# Fitting an antibody to a bacterial carrier domain

The target was a carrier domain-containing protein from the Parcubacteria group. The site was a largely helical surface, with exposed hydrophobic side chains among polar and charged ones. Every structure and outcome we will look at came from computation, and no affinity was measured.

Target sequence: MKDAEVKLRKLLSDILKIAPDTITDDTSPETTESWDSFNGLMIAAELEKTYQVEFTMDEIITTKNVGDIKKNLRNHHIDI

Starting antibody Fv: VH: EVQLVESGGGLVQPGGSLRLSCAASGYTFTDYHMHWVRQAPGKGLEWIGGIDPDLGLSIFSPKFKGRFTISADTSKNTAYLQMNSLRAEDTAVYYCARSKRGFIFAYWGQGTLVTVSS VL: DIQMTQSPSSLSASVGDRVTITCRASSSIGGKYVHWYQQKPGKAPKLLIYSASTLQSGVPSRFSGSRSGTDFTLTISSLQPEDFATYYCQQEYYPPTFGQGTKVEIK

The two are predicted to dock like this:
Amino acid sequence: MKDAEVKLRKLLSDILKIAPDTITDDTSPETTESWDSFNGLMIAAELEKTYQVEFTMDEIITTKNVGDIKKNLRNHHIDI
Amino acid sequence: EVQLVESGGGLVQPGGSLRLSCAASGYTFTDYHMHWVRQAPGKGLEWIGGIDPDLGLSIFSPKFKGRFTISADTSKNTAYLQMNSLRAEDTAVYYCARSKRGFIFAYWGQGTLVTVSS
Amino acid sequence: DIQMTQSPSSLSASVGDRVTITCRASSSIGGKYVHWYQQKPGKAPKLLIYSASTLQSGVPSRFSGSRSGTDFTLTISSLQPEDFATYYCQQEYYPPTFGQGTKVEIK
């Protein structure tokens, strides 16, 4: 598992209060009760801080799951 | 059973600083998010920011980012709003409000008045 | 930021009247979830309705909420003397913003 993915799993685990090994690319607000609007914004803010990136509004709006988060990070040149 | 009590309001000069407290009781403090919302006299409500007290991580309205910070002391079941570089337009009643999910503010404190005046 | 525009700004009504307050979101993104609050003079806001139509525990059933696109409506089916207050809608998209308020006065 790449270093960037370990960081992502820890970040999501901390904010969402779920075990890191339960997180998959399909993990989403629809499958995760704790992934509400507040925690979604917290995740976005902490992702930008952790990876030193700025997400576009389009990237934020179109994000549906963890797989989309990984795709957005790759578009910002993160090896994940 | 759930109670939120704000304190620390008062008169402060422009450019000054003030720290507000929100003492929480009647629930497990770290299981909920805490928010600060203000209301200028005769005006509507304005969300300032919120905190996950378990993680100590906060988010802010873009309007307040940089001048205001939010913190929590889980040993005292208390959230804080630190306000710096205060201006006359910051004169308002400041409320703390609790949410379980998203931005649904089901419980509010009584508010504390901050007056910023020369 | 998403603006929430309430109408009317104020109204006067008699006990027993049906009262309707409308809140419009400036964007469909900000119109997904809306909450309604009641505020009496000198008091903190009180949550009435969340997620457009769900009644908060302990709130009388004469209060109801509905959504049509970006328009949200709070209805009081039979106005009571204790319903004299200002009512606010609030949208949940970042940053959460409130409508300007609707003052309801009893004739």

HC and LC mark the antibody's heavy and light chains, and all chains are numbered sequentially. In the starting model, HC His33, His35, Ile59 and Phe103 surrounded target Phe38, while HC Asp52 and Asp54 formed salt bridges with target Lys17. Each candidate was compared with the parent sequence, meaning the best design up to that point.

## 1. HC Leu55Lys

We begin in CDR-H2, where HC Leu55 rested against target Asp14 and Ile15. With lysine there, computed binding went down sharply. The lysine reached Asp14 without forming a salt bridge and lost Ile15, while LC Glu92 let go of target Ser37. A positive charge was probably a poor trade for hydrophobic contact, especially near target Lys17.

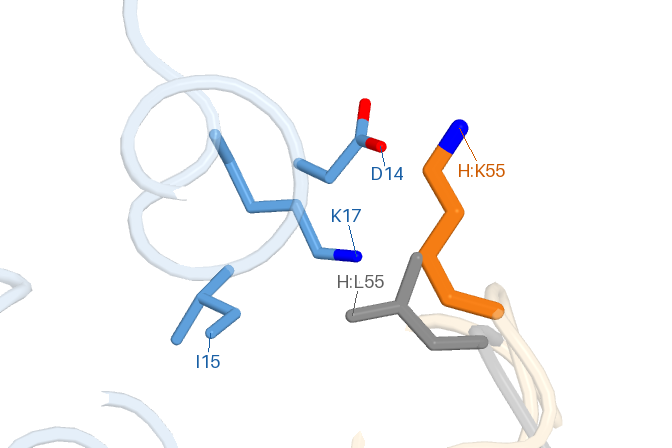
HC Leu55Lys with target Asp14, Ile15 and Lys17, showing the old side chain in gray, the new one in orange and target residues in blue. Throughout, dashed lines are the polar contacts of just the one model drawn; only those that persist from model to model count as bonds in the text.

## 2. HC Ile59Phe/LC Tyr94Trp

HC Ile59 touched target Phe38, Leu41 and Met42, and LC Tyr94 also met Leu41. Enlarging both gave a candidate that scored below the parent sequence. The new rings kept the same partners, so the extra bulk may simply have fitted less well. We cannot tell which substitution was responsible.

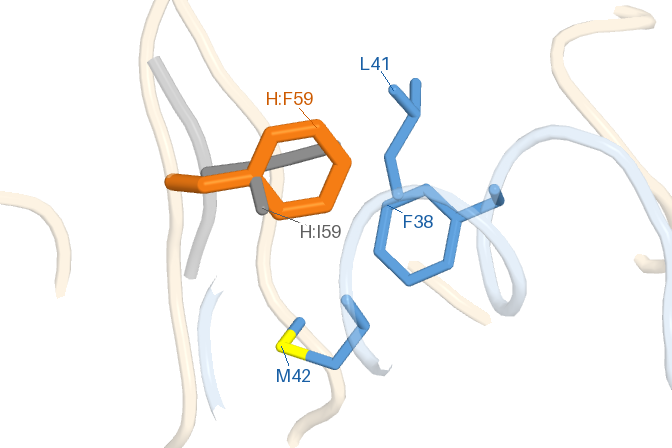
HC Ile59Phe with target Phe38, Leu41 and Met42.

## 3. HC Leu57Phe

HC Leu57 lay against target Met42 and Glu46. The phenylalanine version was predicted to bind worse. Its ring kept both partners and added target Ile15, and HC Arg101 reached target Asp36, although LC Glu92 stopped packing against target Ser37. Touching more residues was not enough, and the contacts leave the decline unexplained.

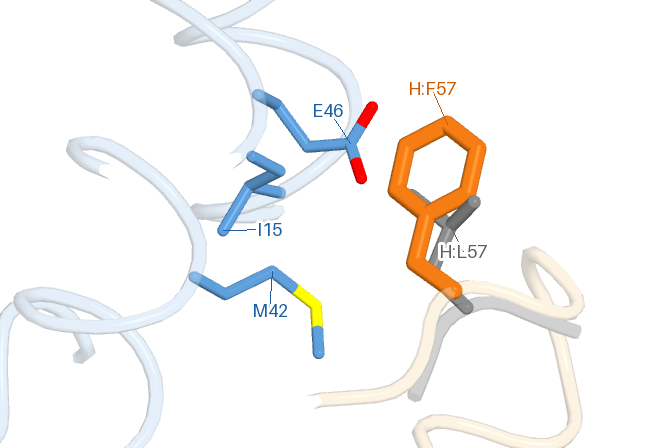
HC Leu57Phe with target Ile15, Met42 and Glu46.

## 4. LC Glu92Asn

In CDR-L3, LC Glu92 leaned on target Ser37 and hydrogen-bonded to it. Predicted affinity decreased with asparagine. The new residue still bonded to Ser37, now through its backbone too, but the packing was gone. Perhaps the longer, charged glutamate met the serine more comfortably.

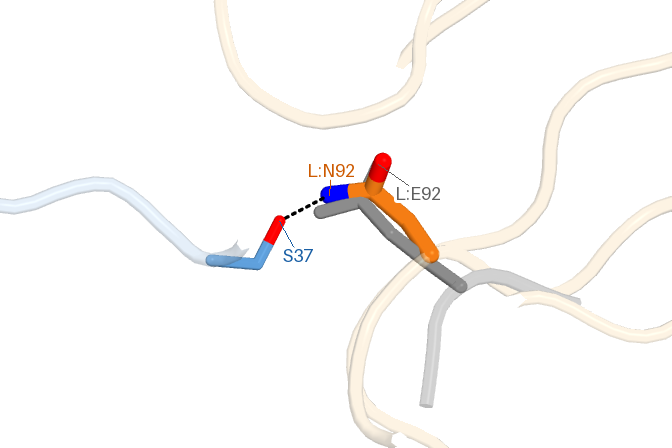
LC Glu92Asn with target Ser37.

## 5. HC Gly102Asn

HC Gly102, in CDR-H3, offered only a backbone hydrogen bond to target Asp36. With asparagine, computed binding went up, and this candidate became the parent sequence.

Asn102 kept that bond, packed against target Asp36 and Ser37, and hydrogen-bonded to both the backbone and side chain of Ser37. An amide can donate and accept hydrogen bonds, which likely suited this polar spot. The gain came even though LC Glu92 lost Ser37 and HC Phe103 lost target Leu41.

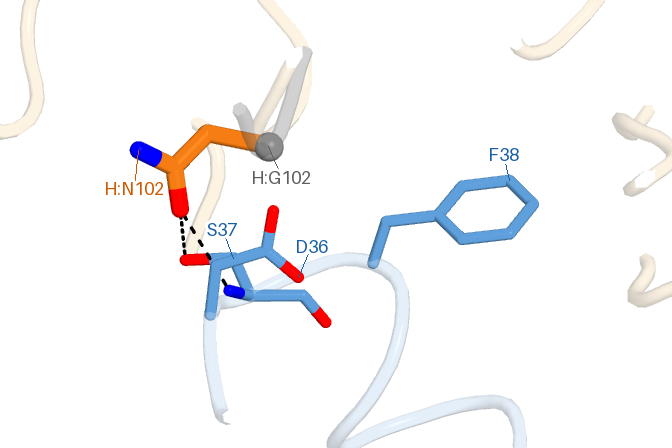
HC Gly102Asn with target Asp36, Ser37 and Phe38.

## 6. LC Tyr33His

LC Tyr33, in CDR-L1, had no consistent contact with the target. The histidine candidate was expected to be a weaker binder. Histidine only grazed target Ser37, which explains little. The tyrosine may have helped support the neighboring loops.

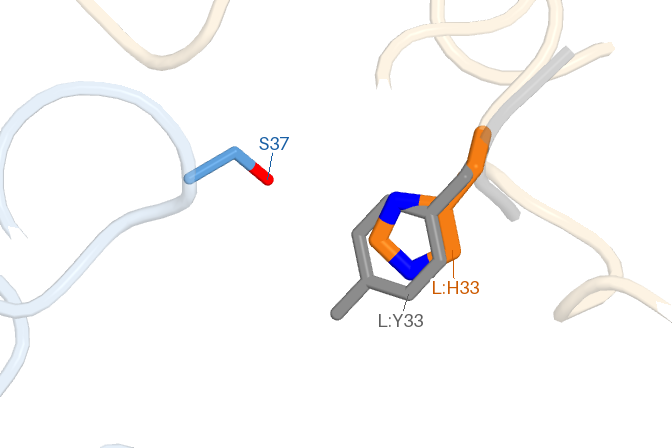
LC Tyr33His with target Ser37.

## 7. HC Leu57Lys/Phe103Leu

Here HC Leu57 covered target Met42 and Glu46, while HC Phe103 sat against target Ser37 and Phe38. The double substitution scored far below the parent sequence. No reliable binding arrangement emerged, so we have no new contacts to read. Losing an aromatic neighbor of Phe38 was a plausible cost, but neither substitution was tested alone.

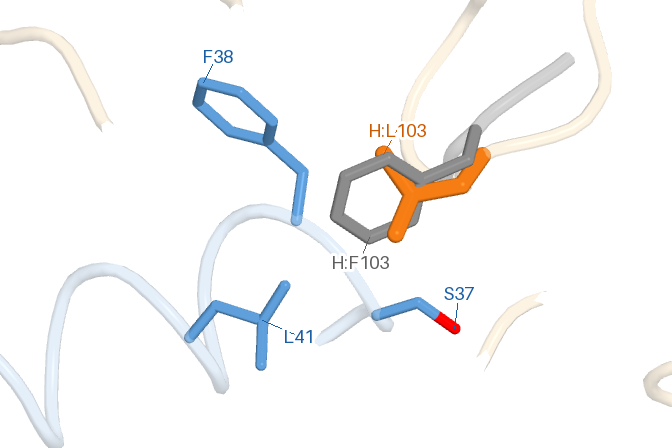
HC Phe103Leu with target Ser37, Phe38 and Leu41.

## 8. HC Leu55Arg

Arginine now replaced HC Leu55, the neighbor of target Asp14 and Ile15. Predicted affinity decreased steeply. The antibody shifted on the target, and the arginine found no lasting partner. Together with the lysine result, this suggested that a long, positive side chain was a poor match for this position.

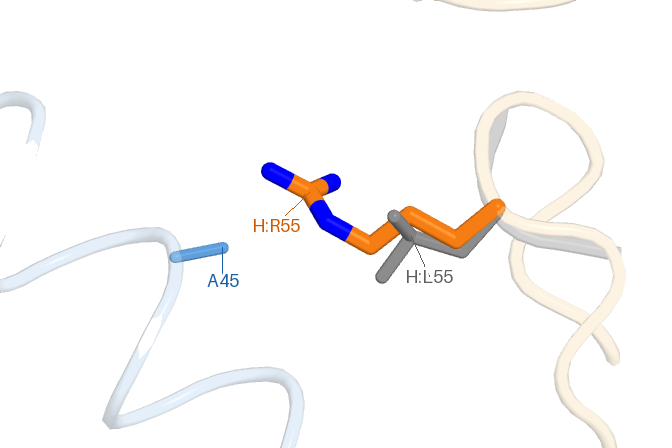
HC Leu55Arg with target Ala45, the old binder overlaid on the new pose.

## 9. HC Leu57Glu

This candidate placed glutamate at HC Leu57, which had contacted target Met42 and Glu46. It was predicted to bind far worse. The complex could not be modelled with confidence, but a reasonable inference is that the new negative charge repelled Glu46 and made a poor cover for the methionine.

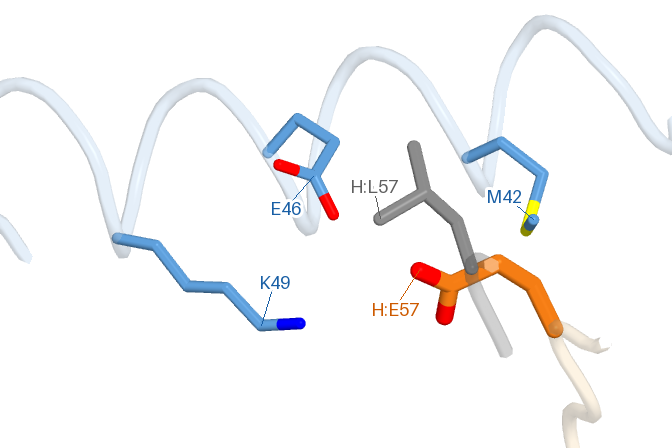
HC Leu57Glu with target Met42, Glu46 and Lys49.

## 10. HC His35Leu

HC His35, in CDR-H1, was one of the residues around target Phe38. Leucine left computed binding about level, so the parent sequence stayed. The leucine also touched Phe38, and LC Tyr93 picked up target Ile61. Apparently this contact did not require histidine's ring or its polar atoms.

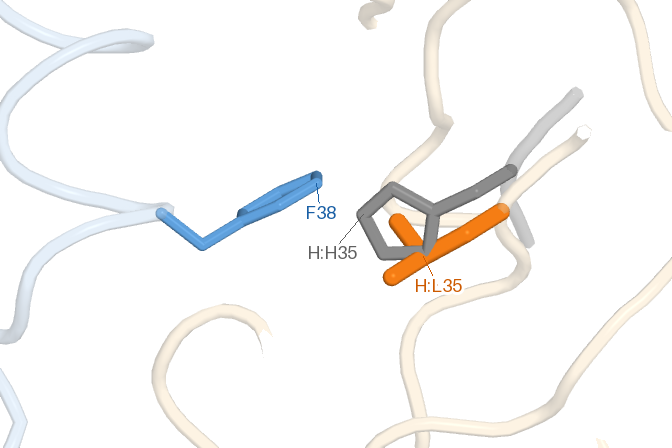
HC His35Leu with target Phe38.

## 11. LC Gly30Ser/Pro95Phe

Neither LC Gly30 nor LC Pro95 had a stable contact with the target. Predicted affinity increased when both were replaced, and the pair was carried forward in a new parent sequence.

Ser30 still made no regular contact, whereas Phe95 settled against target Leu41. Elsewhere, HC Phe103 regained Leu41, LC Glu92 recovered its hydrogen bond to target Ser37, and HC Leu55 met target Lys17. Better hydrophobic cover for Leu41 is an attractive explanation, though we cannot separate the effects of the two substitutions.

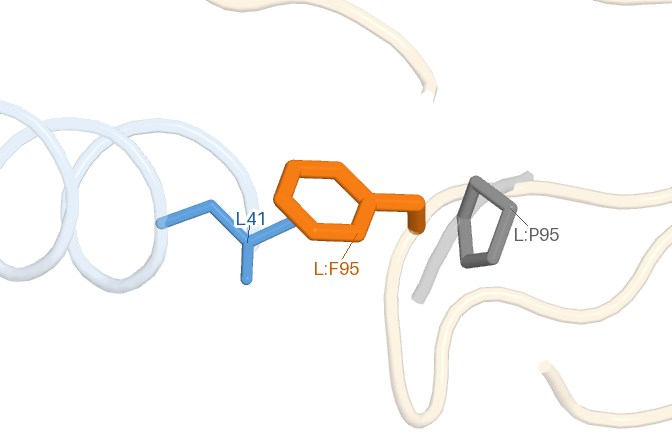
LC Pro95Phe with target Leu41.

## 12. HC Leu55Phe

By now HC Leu55 lay against target Ile15 and Lys17. Phenylalanine in its place scored below the parent sequence. The ring touched target Asp14 and Lys17 but, like lysine and arginine before it, missed Ile15. Being hydrophobic was seemingly not enough, and leucine's branched shape probably mattered too.

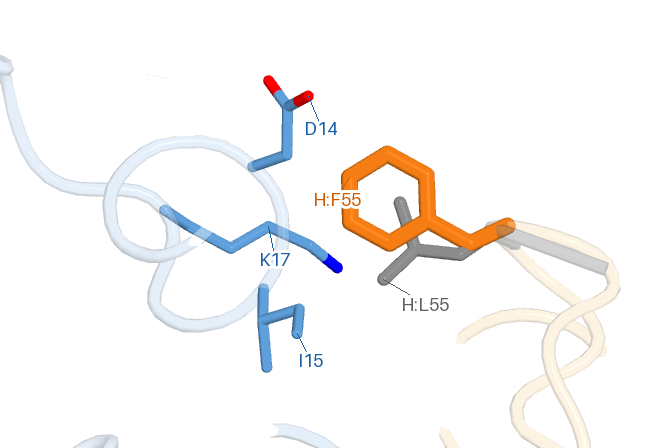
HC Leu55Phe with target Asp14, Ile15 and Lys17.

## 13. HC His33Asp/LC Tyr94Ile

HC His33 touched target Phe38, and LC Tyr94 at this stage lay across target Met57, Ile60 and Ile61. Replacing both gave a candidate expected to be a weaker binder.

Asp33 stayed against Phe38, but Ile94 merely brushed the tyrosine's partners and target Leu41. HC Arg101 gained contacts with target Ser34, Ser37 and Phe38, while HC Asn102 lost its backbone-mediated hydrogen bonds and HC Leu55 lost target Lys17. Either a charge beside Phe38 or thinner cover on the hydrophobic patch could have contributed.

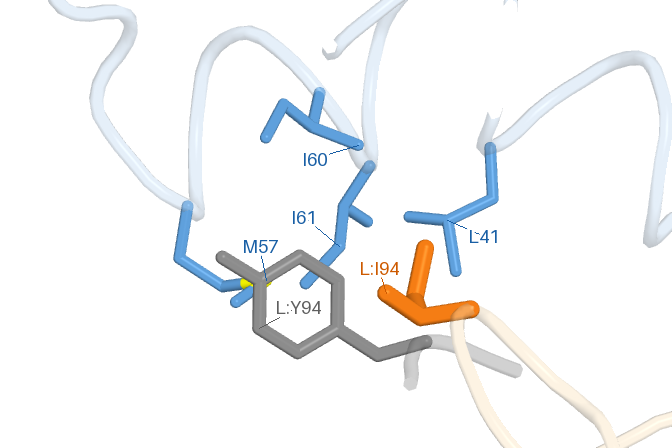
LC Tyr94Ile with target Leu41, Met57, Ile60 and Ile61.

## 14. HC Leu57Lys/LC Phe95Tyr

HC Leu57 still contacted target Met42 and Glu46, and LC Phe95 contacted target Leu41. Predicted affinity was essentially unchanged by this pair, and the parent sequence was kept.

Lys57 held both partners and added a salt bridge to Glu46, Tyr95 stayed on Leu41, and HC Leu55 lost target Lys17. Lysine's hydrocarbon stem and positive tip plausibly suited a spot where glutamate had not. Its tolerance here also points toward Phe103Leu as the problem in candidate 7, although the parent sequence and accompanying substitution differed.

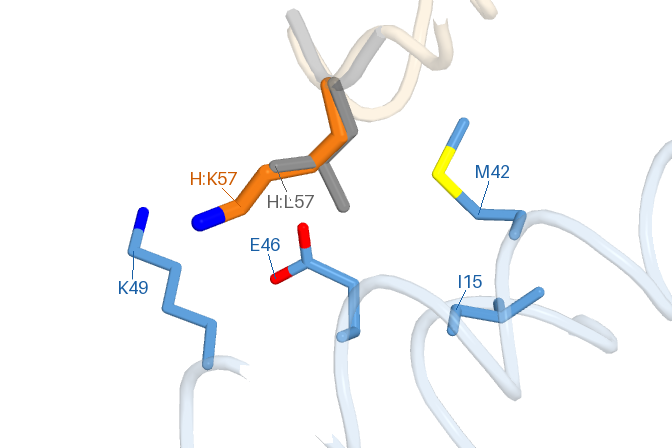
HC Leu57Lys with target Ile15, Met42, Glu46 and Lys49.

## 15. HC Leu55Tyr/Ile59Ala

HC Leu55 met target Ile15 and Lys17, while HC Ile59 spanned target Phe38, Leu41 and Met42. Computed binding went down a long way with this pair. Tyr55 lost Ile15, and the small Ala59 no longer reached Phe38. New contacts from HC Trp47, Asp52 and Lys65, including a salt bridge from Lys65 to target Glu48, did not compensate. Either hydrophobic loss, or both, could have been responsible.

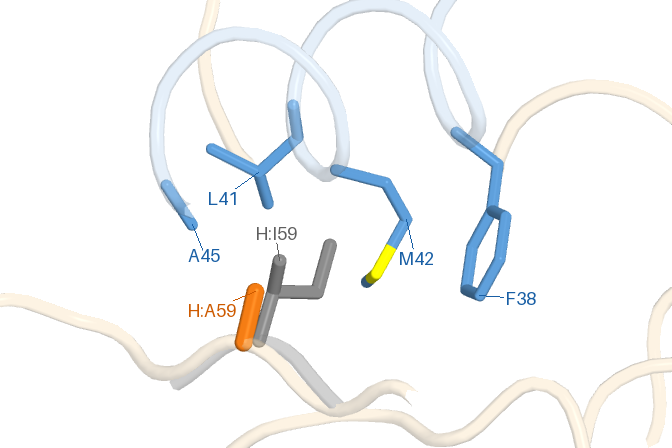
HC Ile59Ala with target Phe38, Leu41, Met42 and Ala45.

## 16. HC Ile51Gln/Ser58Val

HC Ile51 only skimmed target Phe38, as HC Ser58 did target Met42 and Lys49. The candidate scored about the same as the parent sequence and did not replace it. Both new residues remained marginal, which probably explains the tolerance. Nearby, HC Leu57 gained target Ile15 and HC Leu55 lost target Lys17.

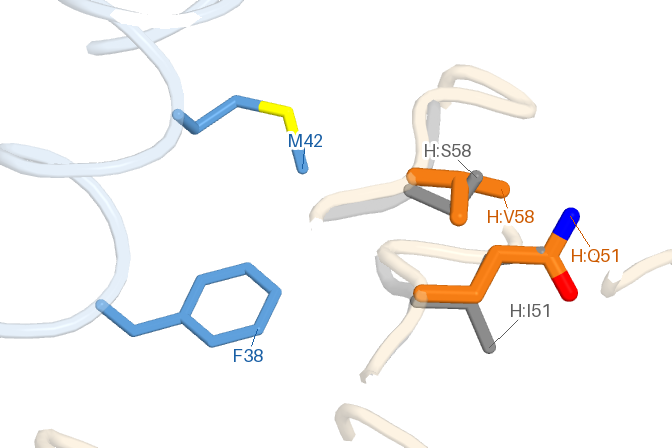
HC Ile51Gln/Ser58Val with target Phe38 and Met42.

## What the predictions favored

The best design was candidate 11, carrying HC Gly102Asn and LC Gly30Ser/Pro95Phe. It was predicted to bind far better than the starting antibody, with a confidently modelled interface.

Final sequence: VH: EVQLVESGGGLVQPGGSLRLSCAASGYTFTDYHMHWVRQAPGKGLEWIGGIDPDLGLSIFSPKFKGRFTISADTSKNTAYLQMNSLRAEDTAVYYCARSKRNFIFAYWGQGTLVTVSS VL: DIQMTQSPSSLSASVGDRVTITCRASSSISGKYVHWYQQKPGKAPKLLIYSASTLQSGVPSRFSGSRSGTDFTLTISSLQPEDFATYYCQQEYYFPTFGQGTKVEIK

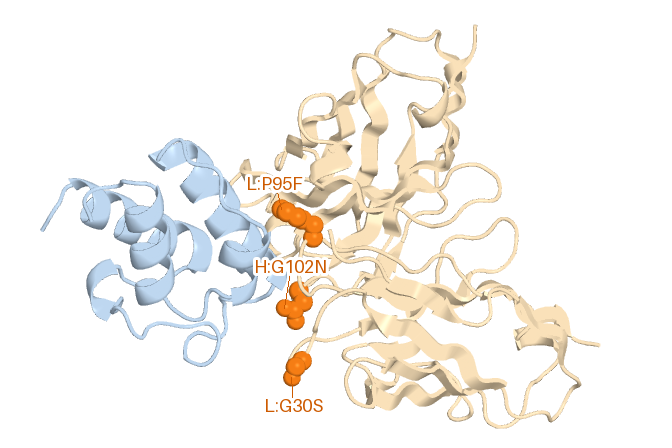
The final complex, with the target in pale blue, the binder in pale orange and side chains that differ from the start as orange spheres.

So what did this target want? The predictions favored close cover for target Phe38, Leu41 and Met42, supplied by a branched HC Ile59, aromatic HC Phe103 and LC Phe95, and HC His33 and His35, the last replaceable by leucine. LC Tyr94 gave a broad ring to target Met57, Ile60 and Ile61. HC position 55 did best with leucine against target Ile15, and HC position 57 with leucine against Met42, though lysine was tolerated in one pairing.

Around that core, the predictions favored matched polar groups: HC Asn102 for target Asp36 and Ser37, LC Glu92 for Ser37, and HC Asp54 for target Lys17. They argued against positive charge at HC 55, negative charge at HC 57, aromatic rings at either, and histidine in place of LC Tyr33. Less certainly, since those substitutions came in pairs, they also discouraged resizing HC Ile59, HC Phe103 or LC Tyr94.